Shaping a nanobody against ribosomal protein uL23

A leucine near the C-terminus of large ribosomal subunit protein uL23 lay at the heart of the site studied here, a hydrophobic patch bordered by charged side chains and exposed backbone. A nanobody (VHH) directed at this patch was mutated in rounds, and each variant was compared with the baseline, the best design up to that point. Every structure and effect described was computed, and none rests on a binding measurement.

Target sequence: MTFHPTRVIIKPYVTEKTLLLIEKENKLTFIIRRDATKTQVKNAIERLFNVEVEQVNTYITKYGKKAIVKLKKGYSAEEVGMRLGIF

Starting nanobody sequence: QVQLQESGGGLVQPGGSLRLSCAASGFTFSDYIMSWVRQAPGEGREWVSSINHETGTRYYADSVKGRFTIARDNVKNTLYLLMDSLKSDDTAVYYCARISYDGGLRISWGQGTQVTVSS

Here is the predicted structure of the unmutated complex.
Amino acid sequence: MTFHPTRVIIKPYVTEKTLLLIEKENKLTFIIRRDATKTQVKNAIERLFNVEVEQVNTYITKYGKKAIVKLKKGYSAEEVGMRLGIF
Amino acid sequence: QVQLQESGGGLVQPGGSLRLSCAASGFTFSDYIMSWVRQAPGEGREWVSSINHETGTRYYADSVKGRFTIARDNVKNTLYLLMDSLKSDDTAVYYCARISYDGGLRISWGQGTQVTVSS
């Protein structure tokens, strides 16, 4: 059985700064499709990981579109990071 | 086509042990992060454990740490979950999951195996 979330999320974006966001702010950072909306990102993350998302911020860089996803209290960005192989 | 088939579930008394297996086919097993998740009746899926394909690092949810062991055999394309000191709270359907970034982030699931812990 295969589930995929409309291909909104490409992969986690991992840097020293984004690792601190996981630890300090309960936020995960992803590279996303350029045409992806905040709502699409929120829905994809919630469906993929069975979590609730508090906030999504997106921004475009020369290397692609990124999303910073904050999870609601009660859900752990560190745990999701472990599932994604970030650590 | 990705196929994951879980087995090894059953009925066990509290304090007992079980070994779950997940036979994988349709992909190069050694290239992917593999995980166990579980779903109790009326609840969403809860992550249990993951094993990184590159480093072999094993991760556990706090609720199972010290009691469960994840292992993989890349020759047999099989993922394992060794469960010790089982509690009634461990009752759930256990699923094997593959995380892939091929063409975007996806999770593939098996059909699940029922674990029931009752006194």

Residues are numbered sequentially along each chain, not by an antibody scheme. In the starting model, the binder's third complementarity-determining loop, CDR3, covered the target's Ile9, Leu48, Phe49 and Leu84. The framework also took part: Trp47 rested against target Glu79, Met82 and Arg83, while Arg45 and Trp109 made backbone hydrogen bonds to target Asn50 and Met1, respectively.

Round 1 tested Asn52Ser/Ser108Asn. Asn52 in CDR2 had only grazed target Gly85, and Ser108 in CDR3 had lightly touched target Met1 and Thr2. Predicted affinity was much lower. No reliable model of the complex emerged, and such faint original contacts did not explain the loss.

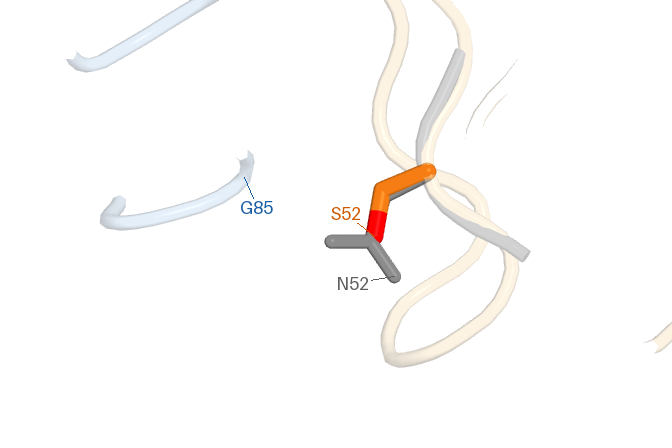
Asn52Ser near target Gly85, overlaid on the baseline pose, with the old side chain gray, the new one orange and the target blue. Only one of the repeated predictions is pictured each time, with dashes for its possible hydrogen bonds; only those that persist from model to model count as bonds in the text.

Round 2 changed CDR3 with Ile99Leu/Tyr101Trp/Arg106Phe. Ile99 had lain against target Arg83 and Leu84, and Arg106 against target His4. Tyr101 had contacted target Lys11, Pro12 and Leu84 while hydrogen bonding to the Leu84 backbone. The variant was expected to be a far weaker binder and could not be placed with confidence. Tryptophan is larger than tyrosine and lacks its hydroxyl, a plausible cause, although either accompanying mutation could have contributed.

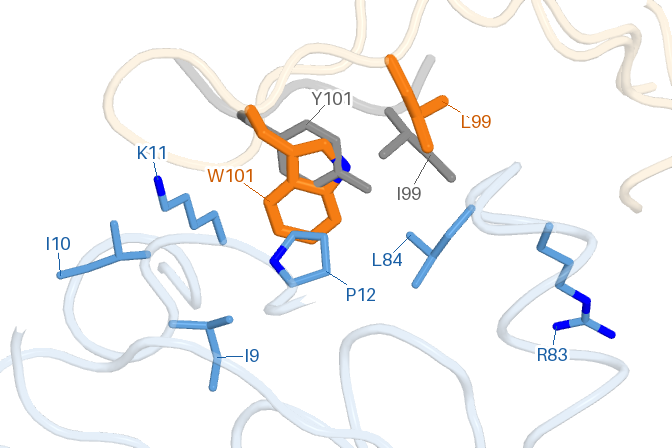
Tyr101Trp and Ile99Leu beside target Lys11, Pro12, Arg83 and Leu84.

In round 3, Ser50Gln/Tyr101Met replaced the same tyrosine along with a CDR2 serine that had brushed target Met82 and Arg83. The pair was predicted to be severely damaging, and the binding geometry became uncertain. Methionine offers neither a flat ring nor a hydroxyl, and glutamine may have needed more room than position 50 allowed.

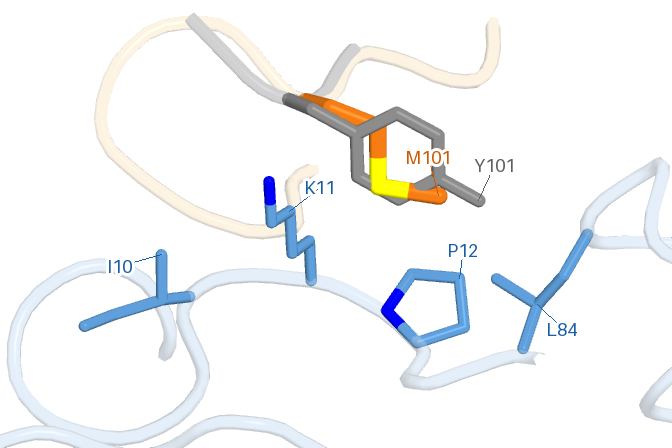
Tyr101Met with target Ile10, Lys11, Pro12 and Leu84.

Asn52Thr/Gly103Ile/Leu105Phe followed in round 4. Asn52 had been peripheral, and Gly103 in CDR3 had made no lasting contact. Leu105 had nestled among target Ile9, Leu48, Phe49 and Leu84, its main chain hydrogen bonded to that of Ile9 and Ile10. Predicted affinity fell sharply, with no dependable pose to inspect. A residue pinned by its backbone has little freedom to accommodate a larger side chain, so phenylalanine may have overfilled the pocket.

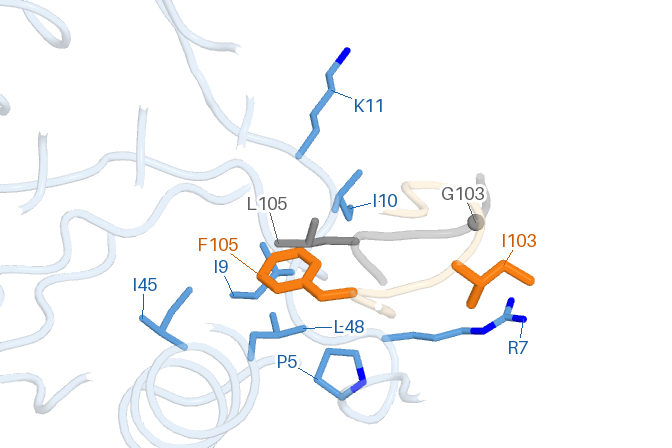
Leu105Phe and Gly103Ile on the baseline pose, near target Arg7, Ile9, Ile10 and Leu48.

Round 5 introduced Ser50Glu/Ile107Phe. Ser50 had sat at the edge of target Met82 and Arg83, while Ile107 in CDR3 had pressed on target Leu48 and Phe49 and paired its backbone with target Phe3. This combination was predicted to be highly damaging. Its contacts could not be established, but a rigid ring may have crowded the hydrophobic patch, or the glutamate may have been partly buried at a cost.

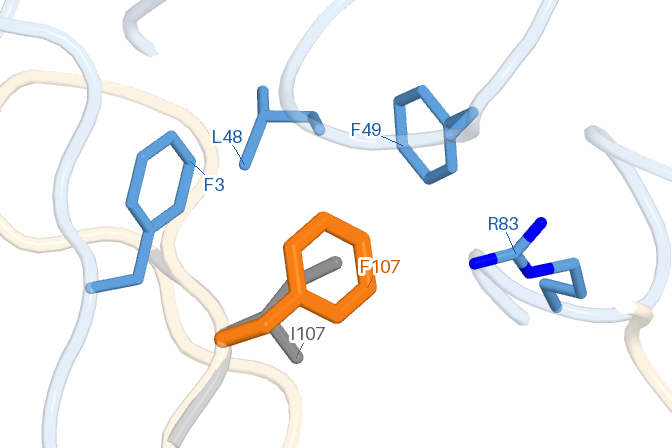
Ile107Phe overlaid on the baseline pose, with target Phe3, Leu48, Phe49 and Arg83.

The mutations of round 6, Ile99Met/Arg106Ile, altered the side chains that had met target Arg83 and Leu84 in one case and His4 in the other. The result was expected to be a much weaker binder, and it had no convincing bound arrangement. Losing the β-branch at position 99 might have loosened the base of CDR3, but the two effects could not be separated.

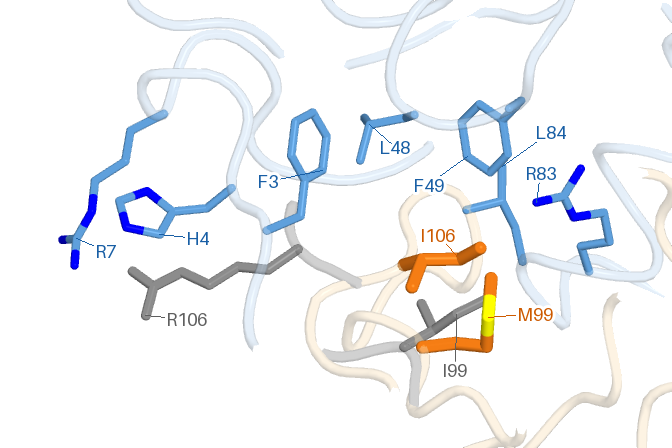
Arg106Ile and Ile99Met on the baseline pose, near target His4, Phe49, Arg83 and Leu84.

Round 7 tried Gly103Asp/Arg106Ser, replacing the glycine that had no steady partner and the arginine that lay against target His4. Predicted affinity was higher, and both mutations entered the baseline. Asp103 packed against target Arg7 and formed a salt bridge with it, while Ser106 kept the His4 contact. Elsewhere, Ser108 gained a hydrogen bond to target Thr2, and Ile99 drew away from target Leu84. The new charge pair was the likeliest benefit, though removing a positive charge near this basic part of the target may also have helped.

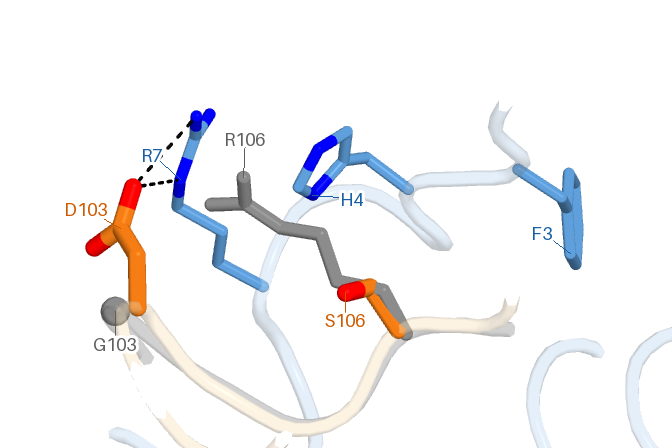
Arg106Ser and Gly103Asp with target Phe3, His4 and Arg7.

Round 8 applied Tyr59Arg/Ser108Asp to that design, in which Tyr59 of CDR2 rested on target Met82 and Ser108 touched and hydrogen bonded to target Thr2. The pair was predicted to be advantageous and was carried forward. Arg59 retained the Met82 contact and hydrogen bonded to the backbone of target Phe87. Asp108 had no steady contact, Ile107 and Trp109 lost their backbone bonds to target Phe3 and Met1, and Trp109 no longer leaned on Phe3. Arginine may have suited Phe87, which ends the target chain, but with these losses the contacts did not clearly account for the gain.

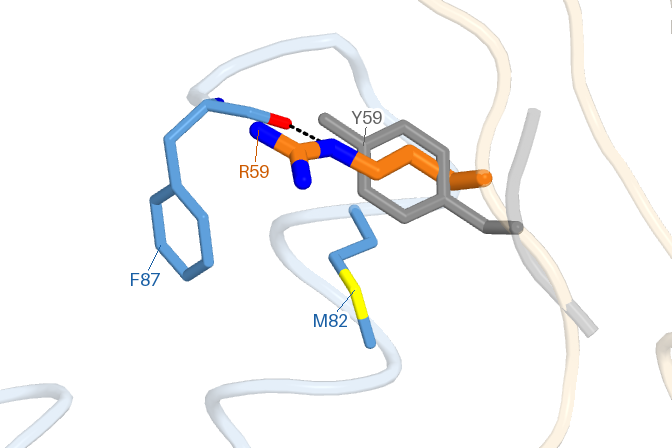
Tyr59Arg beside target Met82 and Phe87.

In round 9, Ser50Asp/Ile99Glu/Gly104Phe changed residues that had made only glancing contact: Ser50 with target Met82 and Arg83, Ile99 with Arg83, and Gly104 of CDR3 with target Ile9 and Ile10. Predicted affinity was far lower, and no trustworthy complex was obtained. Acids near an arginine can look attractive, yet they pay for shedding water unless well paired. The glycine may also have allowed a tight turn next to Leu105.

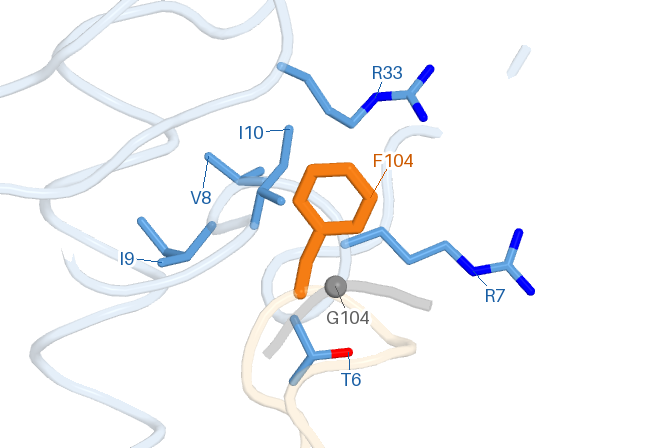
Gly104Phe overlaid on the baseline pose, near target Arg7, Val8, Ile9 and Ile10.

Round 10 combined Asn52Gln/Tyr101Glu. The asparagine had skimmed target Gly85, and the tyrosine had lain on target Lys11 and Pro12 while bonding to the Leu84 backbone. A much weaker binder was expected, with its orientation unresolved. Any attraction between glutamate and Lys11 apparently could not offset the lost ring or the longer side chain at position 52.

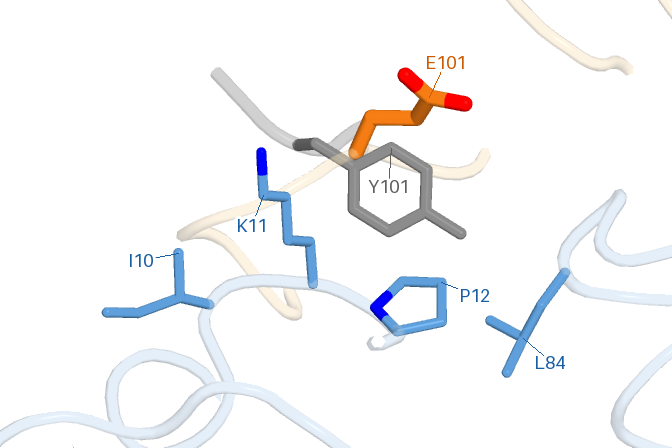
Tyr101Glu on the baseline pose, with target Ile10, Lys11, Pro12 and Leu84.

Ile99Asp/Gly104Trp/Leu105Tyr made up round 11. Ile99 and Gly104 had been in light contact with the target, whereas Leu105 had filled the pocket between target Ile9, Leu48, Phe49 and Leu84. The set was predicted to be strongly damaging. Without a secure pose, one could only infer that adjacent aromatic rings were too bulky or that aspartate was ill suited to the edge of a nonpolar patch.

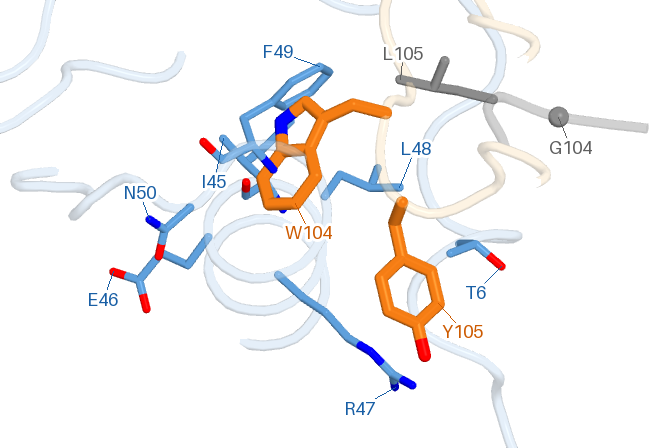
Leu105Tyr and Gly104Trp overlaid on the baseline pose, near target Thr6, Ile45, Leu48 and Phe49.

Round 12 examined Ile33Phe/Tyr101Leu/Gly104Trp. Ile33 in CDR1 had just reached target Arg83, Leu84 and Gly85; Tyr101 had spanned target Lys11, Pro12 and the Leu84 backbone; and Gly104 had bordered target Ile9 and Ile10. Predicted affinity dropped steeply, and the new contacts remained undefined. Leucine cannot make the tyrosine's side-chain hydrogen bond, and the added rings may have held the surfaces apart.

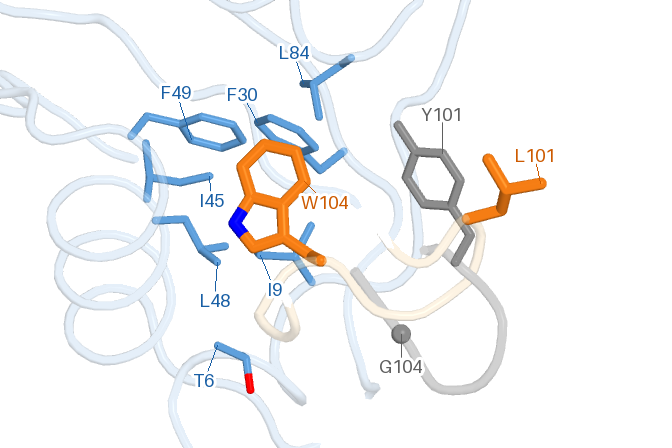
Gly104Trp and Tyr101Leu on the baseline pose, with target Ile9, Phe30, Leu48, Phe49 and Leu84.

Round 13 brought Ile33Val/Arg59Tyr/Ile99Val. Both isoleucines had made slight contact around target Arg83, and Arg59 had engaged target Met82 and the Phe87 backbone. This variant was expected to be a stronger binder and became the baseline. The valines still touched the target only lightly, and the restored Tyr59 lay on Met82 without the Phe87 bond. Asn52 now bonded to that backbone instead, while Trp47 lost its packing against Met82. Trimming each isoleucine by a carbon while preserving its β-branch may have let the binder settle more comfortably, although no mutation was tested alone.

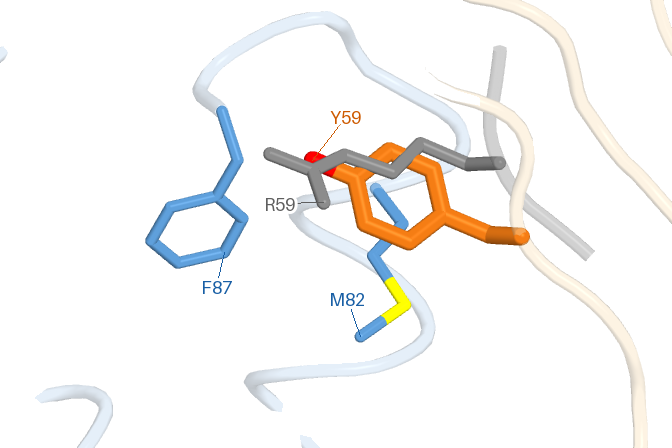
Arg59Tyr beside target Met82 and Phe87.

In round 14, Tyr101Arg/Gly104Val/Leu105Trp replaced the tyrosine on target Lys11, Pro12 and Leu84, the glycine beside target Ile9 and Ile10, and the leucine in the hydrophobic pocket. These changes were predicted to be very damaging and yielded no credible pose. Arginine may have been repelled by Lys11, valine may have strained the turn, and tryptophan was probably too large.

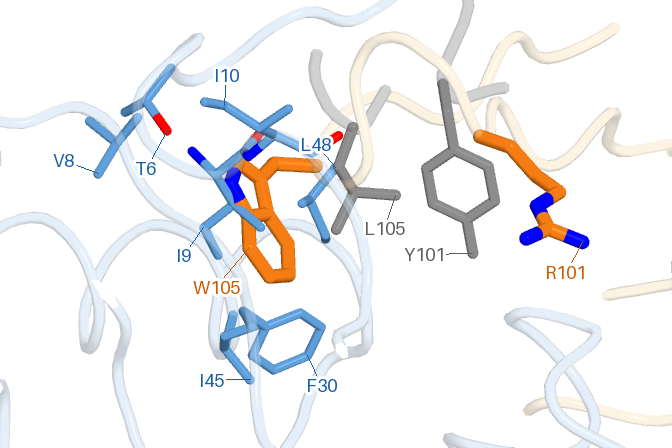
Leu105Trp and Tyr101Arg overlaid on the baseline pose, near target Ile9, Ile10, Phe30 and Leu48.

Round 15 tested Tyr101Trp/Leu105Gln, at positions that had both packed against target Leu84 and hydrogen bonded to the target's backbone. Predicted affinity was much lower, and the complex could not be modelled reliably. Glutamine is close to leucine in size but polar, suggesting that the pocket needed hydrophobicity as well as fit. The tryptophan, also present in round 2, could equally have been responsible.

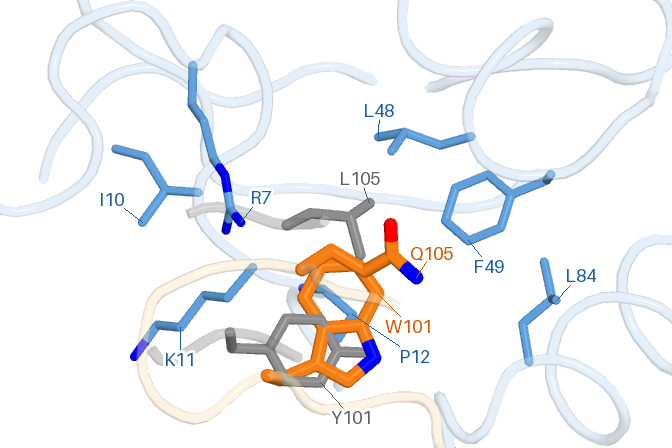
Tyr101Trp and Leu105Gln with target Lys11, Pro12, Leu48, Phe49 and Leu84.

Val99Leu/Tyr101Phe came in round 16. Val99 had grazed target Arg83 and Leu84, and Tyr101 had combined ring packing with its bond to the Leu84 backbone. The variant was expected to be a far weaker binder. Here the contacts could be read: Phe101 still lay on target Lys11, Pro12 and Leu84, but the hydrogen bond was gone. Leu99 pressed on target Phe49 and Leu84, Ile107 lost its hold on Phe49, and Asn52 gained a bond to the backbone of target Gly85. The missing hydroxyl was one likely cause, and displacement of Ile107 by the leucine was another.

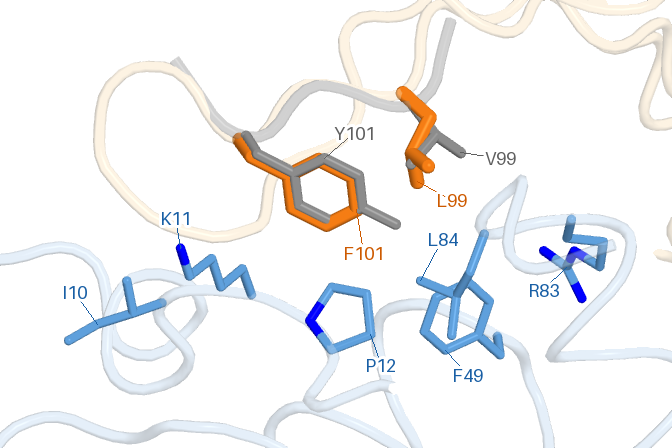
Tyr101Phe and Val99Leu beside target Lys11, Pro12, Phe49 and Leu84.

Round 17 introduced Ser50Ile/Tyr59Gly/Asp103Leu. Ser50 had brushed target Met82 and Arg83, Tyr59 had covered Met82, and Asp103 had paired with target Arg7. Predicted affinity was far lower. Ile50 packed against Met82 and Arg83, but Gly59 scarcely reached Met82. Leu103 contacted Arg7 and made a backbone hydrogen bond to it, and Asn52 bonded to the backbone of target Gly85. These additions presumably did not repay the loss of the salt bridge and the tyrosine ring.

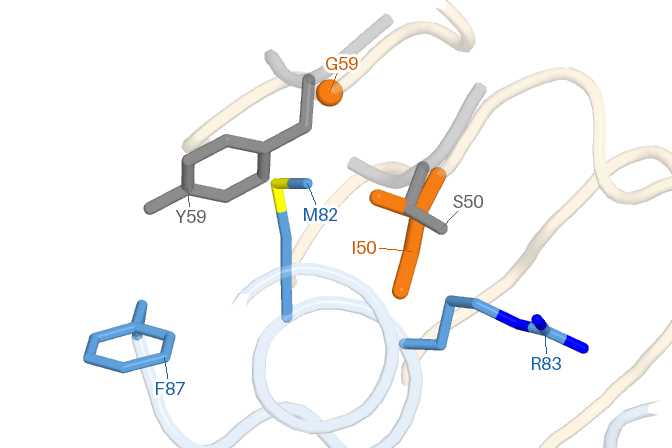
Ser50Ile and Tyr59Gly with target Met82, Arg83 and Phe87.

The best design overall was that of round 13, with a confidently modelled interface and a predicted affinity far higher than the starting nanobody's. It carried Ile33Val/Ile99Val/Gly103Asp/Arg106Ser/Ser108Asp, position 59 having returned to tyrosine. In its final model, Asp108 touched and hydrogen bonded to target Thr2, and the Ile107 and Trp109 contacts lost in round 8 were present again.

Final nanobody sequence: QVQLQESGGGLVQPGGSLRLSCAASGFTFSDYVMSWVRQAPGEGREWVSSINHETGTRYYADSVKGRFTIARDNVKNTLYLLMDSLKSDDTAVYYCARVSYDDGLSIDWGQGTQVTVSS

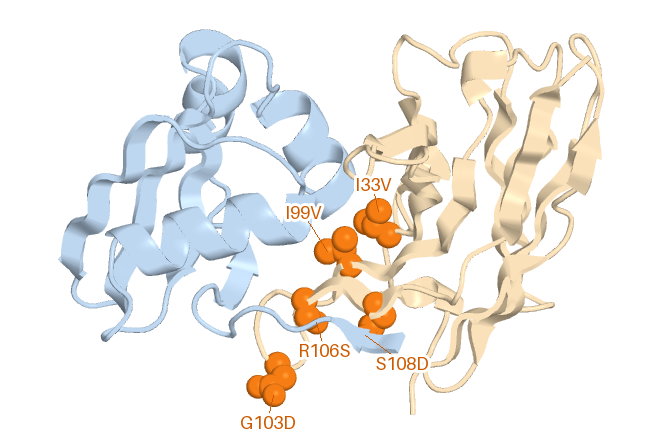
The whole final complex, with the target pale blue, the binder pale orange and the side chains that differ from the start as orange spheres.

Against this target, the predictions favored an interface carried by CDR3: a tyrosine at 101 to cover target Lys11 and Pro12 and bond to the Leu84 backbone, with leucine at 105 and isoleucine at 107 to meet target Leu48 and Phe49 while pairing with the target's N-terminal main chain. Around this core, they favored aspartate at 103 opposite target Arg7, serine at 106, valines at 33 and 99, and asparagine at 52, with tyrosine or arginine at 59 over target Met82. They disfavored variants that replaced Tyr101, put aromatic or polar groups at 105 or a ring at 107, enlarged Gly104 or Ser50, or placed leucine, methionine or an acid at 99. Because mutations always came in groups, these predicted preferences were best supported where they recurred, as for Tyr101, Gly104 and Leu105.